Researcher: The target is a DUF469 family protein from a Lentisphaerota bacterium: MKKRFRKKFAVGEFYRPWFAVSAEITAMGEGDQADFVSRFIAAAEALDMVCDGAIGETELEVAFDTGRMATANEERRRQFLDQVKAWPEIVKIEATELQ

The starting binder is this nanobody: QVQLVETGGGSVQAGDSLTLSCAASERSFRIVSMGWYRQVPGKEREPVAALFIPSGIPNYADSVEGRFTISRDNAKNTMYLRMSSLKPEDTAVYYCAALRFNIKGPSYEYWGQGTQVTVSS

Predicted starting complex, target first:
Amino acid sequence: MKKRFRKKFAVGEFYRPWFAVSAEITAMGEGDQADFVSRFIAAAEALDMVCDGAIGETELEVAFDTGRMATANEERRRQFLDQVKAWPEIVKIEATELQ
Amino acid sequence: QVQLVETGGGSVQAGDSLTLSCAASERSFRIVSMGWYRQVPGKEREPVAALFIPSGIPNYADSVEGRFTISRDNAKNTMYLRMSSLKPEDTAVYYCAALRFNIKGPSYEYWGQGTQVTVSS
């Protein structure tokens, strides 16, 4: 069982709103994977979000900075998820709530 | 389970510089924030610096701002704390910490074992 030492590590003045996704993706060749990653990043940037994560052969795990624009953070999260879940490369996708 | 390993601690004189490193021993796909805390015996751990991973935005405690720099090497999955203009008051055990997200359930905080930094006059 893990124990929390400091509940304020990622809150207060160090806090920024975020969410994360975990997706199962189709296997791709290197060129196709690079194109997919570029399109994924562009989709996030089009919604004023920045992301970082890792992609494997059949999995993708990414965290998003939704920015300081307090309005519309949840709307942008939903728009992103609705858009990408329709992509042929996305077998399934799960996300955290906005944190 | 994420394991964090701190290195780079040691004894130095006031005014010196020292760089701490924190490496995850396994892939850390799900780390959303990493940072440094320090503890003097008999006191609570205090925040020193943190890096928000998606955007790379750093935050610093007032006592170290302008002297310490936090950074990350994505290729090595390693976080660094460069400490300049060290003072005896910076003497402490420095702990690396990470916030890991989970899709199904709460996020968890993981902590390293700590590395001693001693600054002599």

Where do they meet?

Modeller: On a strand surface that includes target W18, A20, E61, A63 and D65, and on loop residues such as F9, F14 and R16. Numbering runs sequentially along each chain, with no antibody scheme. All structures and binding effects here come from computation, not measurement.

Researcher: With the starting design as the baseline, the first trial is F29V in CDR1. Binder F29 rests against target A54. What happens?

Modeller: Predicted binding is essentially unchanged. Valine keeps A54 and also touches target E61, so the ring seems dispensable. The baseline stays.

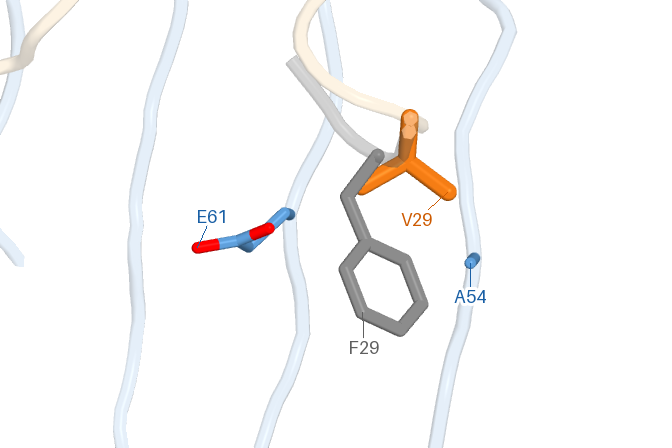
F29V beside target A54 and E61, with the old side chain gray, the new one orange and target residues blue. Only one of the repeated predictions is pictured each time, with dashes for its possible hydrogen bonds; only those that persist from model to model count as bonds in the text.

Researcher: What about V32P, A50Y and Y110N together? Binder V32 touches target W18, A50 touches target F14, and Y110 has no steady partner.

Modeller: The variant comes out far behind in the prediction, with no reliable placement. Proline might distort CDR1, or tyrosine might crowd F14, but their effects can't be separated. All are dropped.

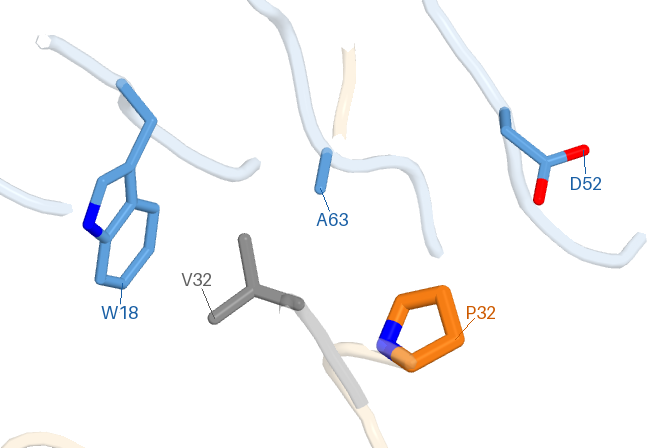
V32P laid onto the earlier pose, near target W18, D52 and A63.

Researcher: Binder M34, in CDR1, only grazes target F9. How does M34I fare?

Modeller: Predicted affinity stays about level. Isoleucine makes no steady target contact, suggesting this position contributes little directly. M34 remains.

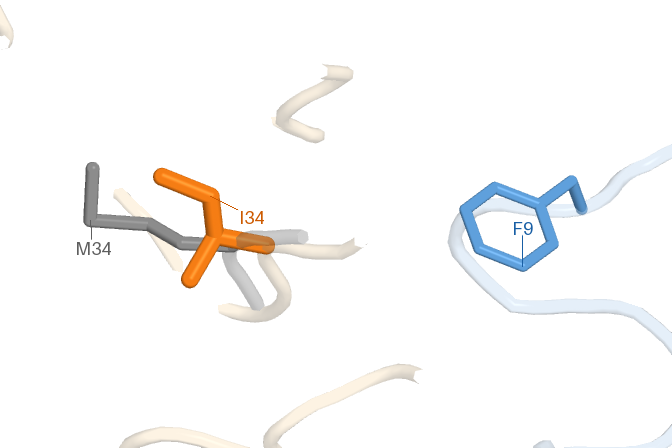
M34I with target F9.

Researcher: Binder R30, also in CDR1, lies against target E61 and forms a salt bridge with it. What does R30E do?

Modeller: It is predicted to diminish binding, and the pose becomes uncertain. The likely reason is that an attraction gives way to repulsion between neighbouring carboxylates. Arginine stays.

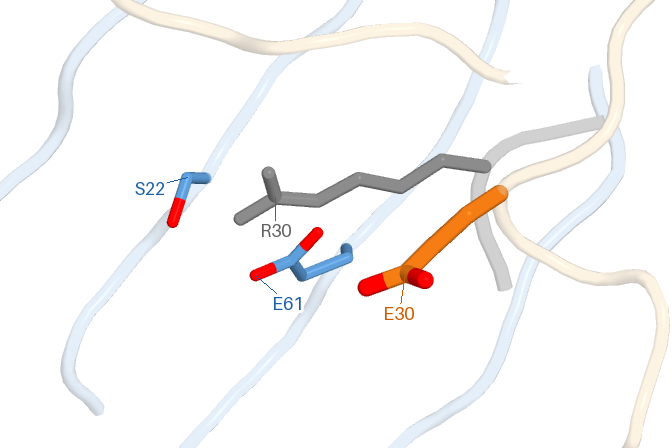
R30E near target S22 and E61.

Researcher: Next come I57T in CDR2 and S107R in CDR3. Binder I57 leans on target R16, while S107 brushes target R4 and W18.

Modeller: The modelled interaction gets weaker, without a dependable pose. Threonine offers R16 less nonpolar surface, and arginine could be repelled by R4, so either might be responsible. Neither is kept.

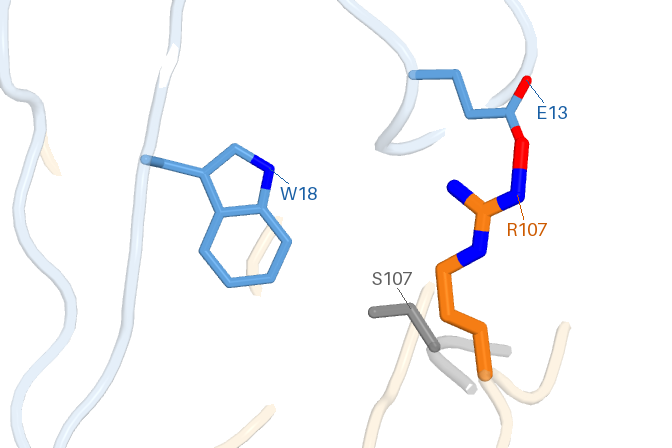
S107R near target E13 and W18.

Researcher: And V32I with E109D? Binder V32 meets target W18, and E109, in CDR3, meets target F9.

Modeller: Predicted binding hardly moves. Both new residues keep those partners, though binder L99 loses contact with F9. These conservative swaps seem tolerated together, but the baseline stands.

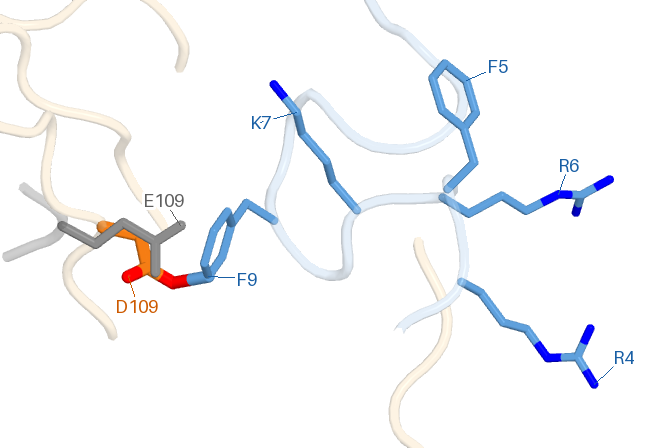
E109D beside target R4, F5, R6, K7 and F9.

Researcher: What about F29W with A97V? Binder F29 touches target A54, and A97, in CDR3, touches target F9.

Modeller: They come out about even in the prediction and aren't adopted. Tryptophan contacts A54 and target E61. Valine has no steady partner, and F9 loses binder L99 but gains binder A50, so the packing seems to rearrange without net benefit.

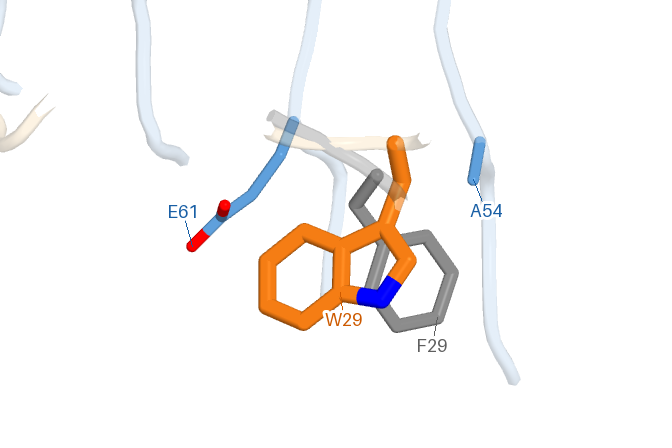
F29W beside target A54 and E61.

Researcher: This trial pairs A98I and F101K in CDR3. Binder A98 skims target F9, and F101 sits against target W18 and A20.

Modeller: Predicted affinity decreases sharply, and no trustworthy pose emerges. Lysine plausibly suits that nonpolar patch poorly, though the bulkier isoleucine could also disturb the loop. Both are discarded.

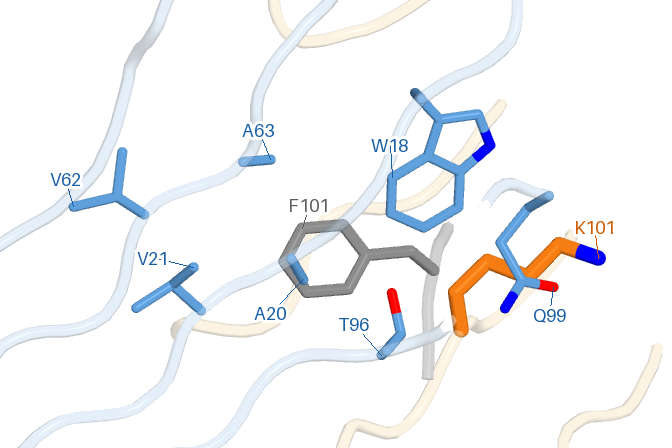
F101K among target residues including W18, A20 and A63.

Researcher: How about S33Q in CDR1 together with E109D? Both of the old binder residues touch target F9.

Modeller: The pair is predicted to boost binding and becomes the baseline. Both keep F9, and Q33 adds a hydrogen bond to the backbone of target F14. Glutamine's longer reach offers a plausible explanation, particularly as E109D brought no gain alongside V32I, but neither swap is tested alone.

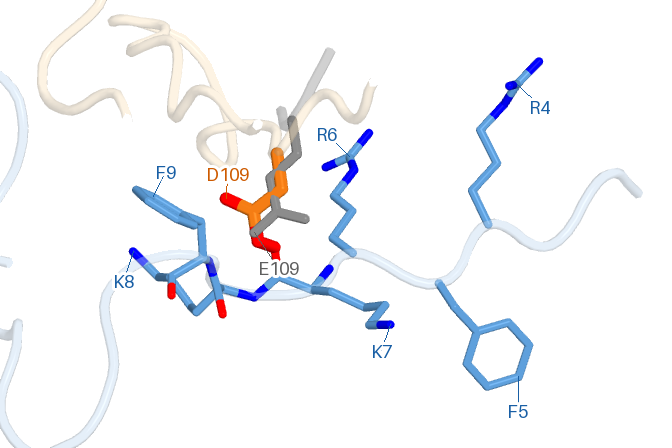
E109D beside the target stretch from R4 to F9.

Researcher: Binder S55, in CDR2, touches target V50 and D65 and hydrogen-bonds to D65. What does S55R give?

Modeller: Predicted binding is greatly reduced, with the placement unresolved. Arginine might seem a natural partner for aspartate, but it probably cannot fit where the small hydroxyl bonds to D65. Serine stays.

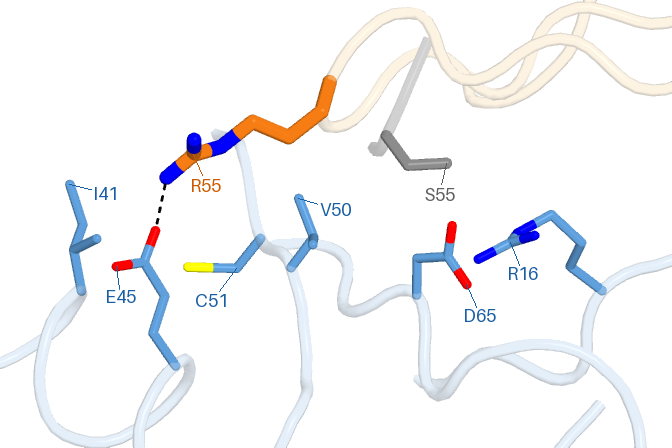
S55R near target R16, V50 and D65.

Researcher: And F101W alone? In the baseline, binder F101 contacts target W18, A20 and A63.

Modeller: The modelled interaction gets stronger, so W101 joins the baseline. It keeps W18 and A20 and trades A63 for target E61. The broader ring probably covers this patch more fully, with alanine's small side chain leaving it room.

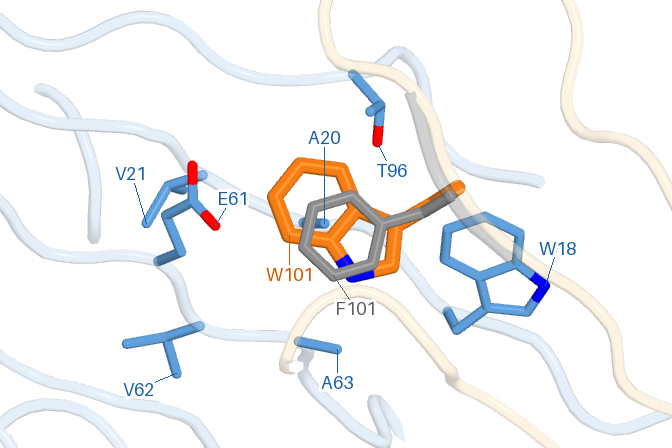
F101W among target residues including W18, A20, E61 and A63.

Researcher: Now F29S with I53L. Binder F29 rests on target A54, and I53, in CDR2, has only a glancing contact with target D52.

Modeller: Predicted affinity is much the same, and the baseline holds. Serine exchanges the A54 contact for a hydrogen bond to target E61, perhaps an even trade. Leucine stays just as marginal at D52.

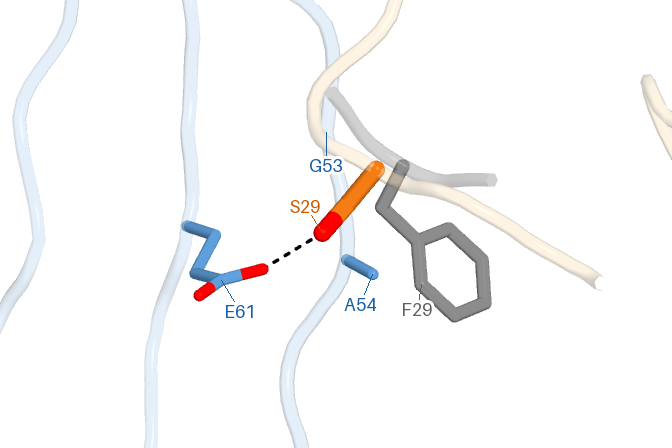
F29S beside target G53, A54 and E61.

Researcher: What does S55R do with W101 present? Binder S55 still touches target V50 and hydrogen-bonds to target D65.

Modeller: It comes out far behind in the prediction, again without a settled pose, and is dropped. The repeat supports the idea that this spot needs a compact side chain.

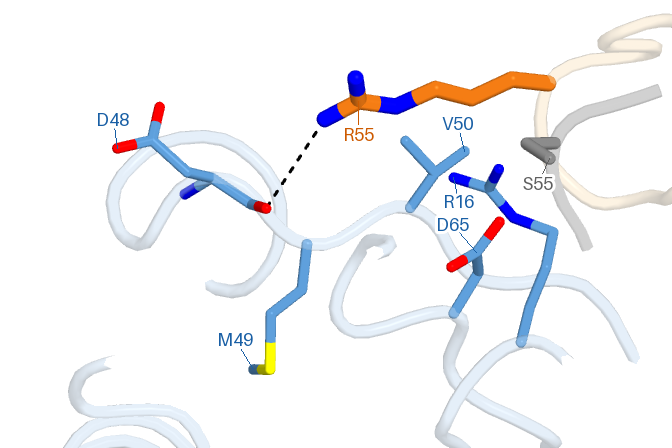
S55R near target R16, D48, V50 and D65.

Researcher: Consider R30S, F52P and P54G. Binder R30 has its salt bridge to target E61. In CDR2, F52 contacts target R16, W18 and D65, and P54 contacts target A63, F64 and D65.

Modeller: The modelled interaction gets much weaker, and the binder has no clear placement. A charge and an aromatic ring vanish while the loop's backbone preferences change. Any of these could matter, and none is carried forward.

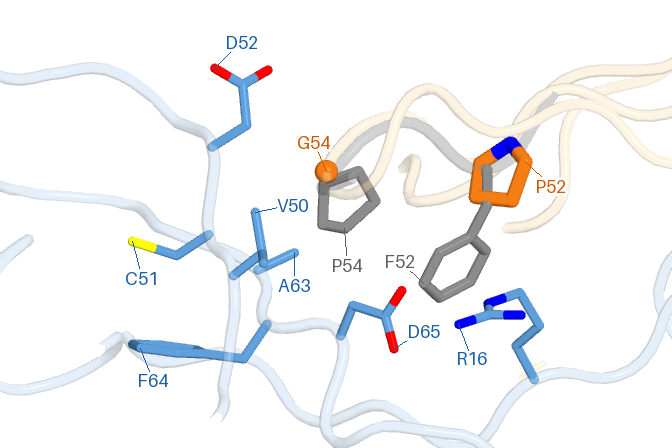
P54G and F52P laid onto the earlier pose, near target R16, A63, F64 and D65.

Researcher: What of Q33M, F52Y and D109V? Binder Q33 touches target F9 and A10 and bonds to target F14's backbone. F52 meets target R16, W18 and D65, while D109 meets target K7 and F9.

Modeller: Predicted binding is severely reduced, with no reliable pose, so the baseline stays. Methionine lacks glutamine's hydrogen-bonding amide, tyrosine adds a hydroxyl that may not fit, and valine removes a negative charge beside K7. The loss can't be assigned to one of them.

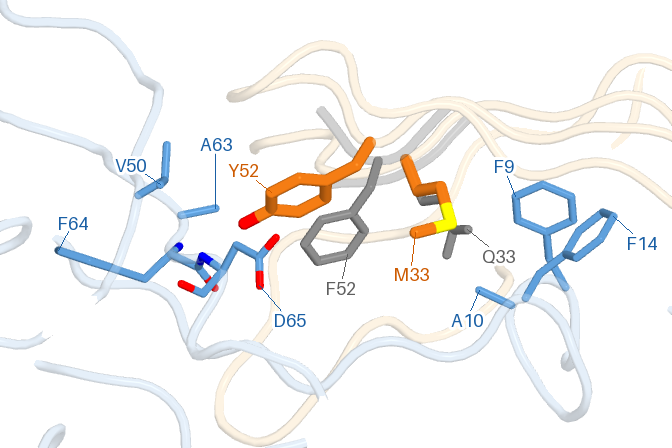
F52Y and Q33M laid onto the earlier pose, near target F9, A10, F14 and D65.

Researcher: And F29S with K104N and Y108E? Binder F29 touches target A54. In CDR3, K104 forms a salt bridge with target E94, and Y108 has no steady partner.

Modeller: Predicted affinity increases, and all three enter the baseline. S29 hydrogen-bonds to target E61, N104 only brushes E94, and E108 has no steady contact. Binder W101 now also reaches target S22. These contacts don't readily explain the gain, since a salt bridge is lost and the same serine bond appeared earlier without a net benefit.

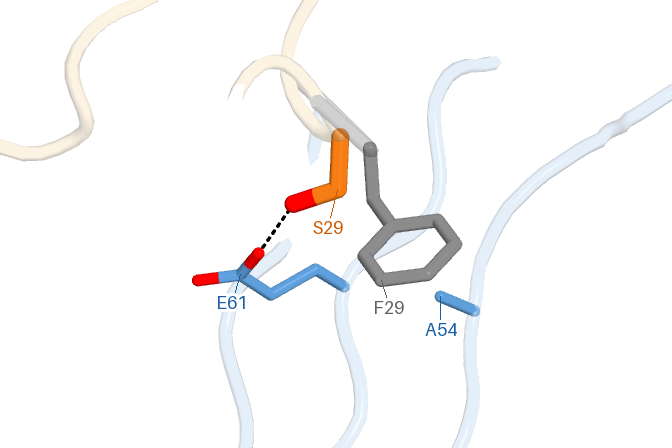
F29S beside target A54 and E61.

Researcher: Which design is best overall?

Modeller: That one, carrying F29S, S33Q, F101W, K104N, Y108E and E109D. It comes out far ahead of the start in the prediction, although confidence in its interface is only moderate.

Its sequence is: QVQLVETGGGSVQAGDSLTLSCAASERSSRIVQMGWYRQVPGKEREPVAALFIPSGIPNYADSVEGRFTISRDNAKNTMYLRMSSLKPEDTAVYYCAALRWNINGPSEDYWGQGTQVTVSS

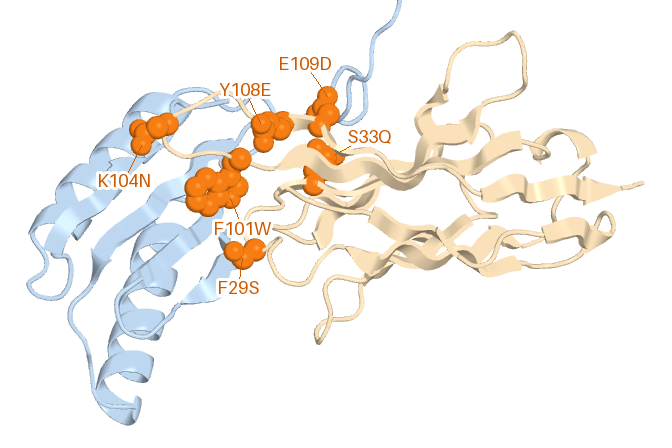
The whole final complex, with the target pale blue, the binder pale orange and side chains that differ from the start as orange spheres.

Researcher: So what does this target want from a binder?

Modeller: The predictions favor a large aromatic at binder position 101, over target W18 and A20, with tryptophan ahead of phenylalanine. They favor a positive residue at 30 for target E61, and a small hydrogen-bonding one at 55 for target D65. Those preferences rest on single swaps.

Evidence from combined swaps supports glutamine at 33, reaching target F14's backbone, an acidic residue at 109 beside target K8 and F9, and keeping F52 and P54 against the surface around D65. Target F9 is also surrounded by binder Y37, A97, L99 and W111, while binder I103 covers target V21, S22, E94 and A95, though these contacts are largely untested.

Binder position 29 accepts small, large or polar residues, and the salt bridge from 104 appears dispensable. The predictions argue against a negative charge at 30 and arginine at 55 and, less certainly, against lysine at 101 or proline at 32 or 52.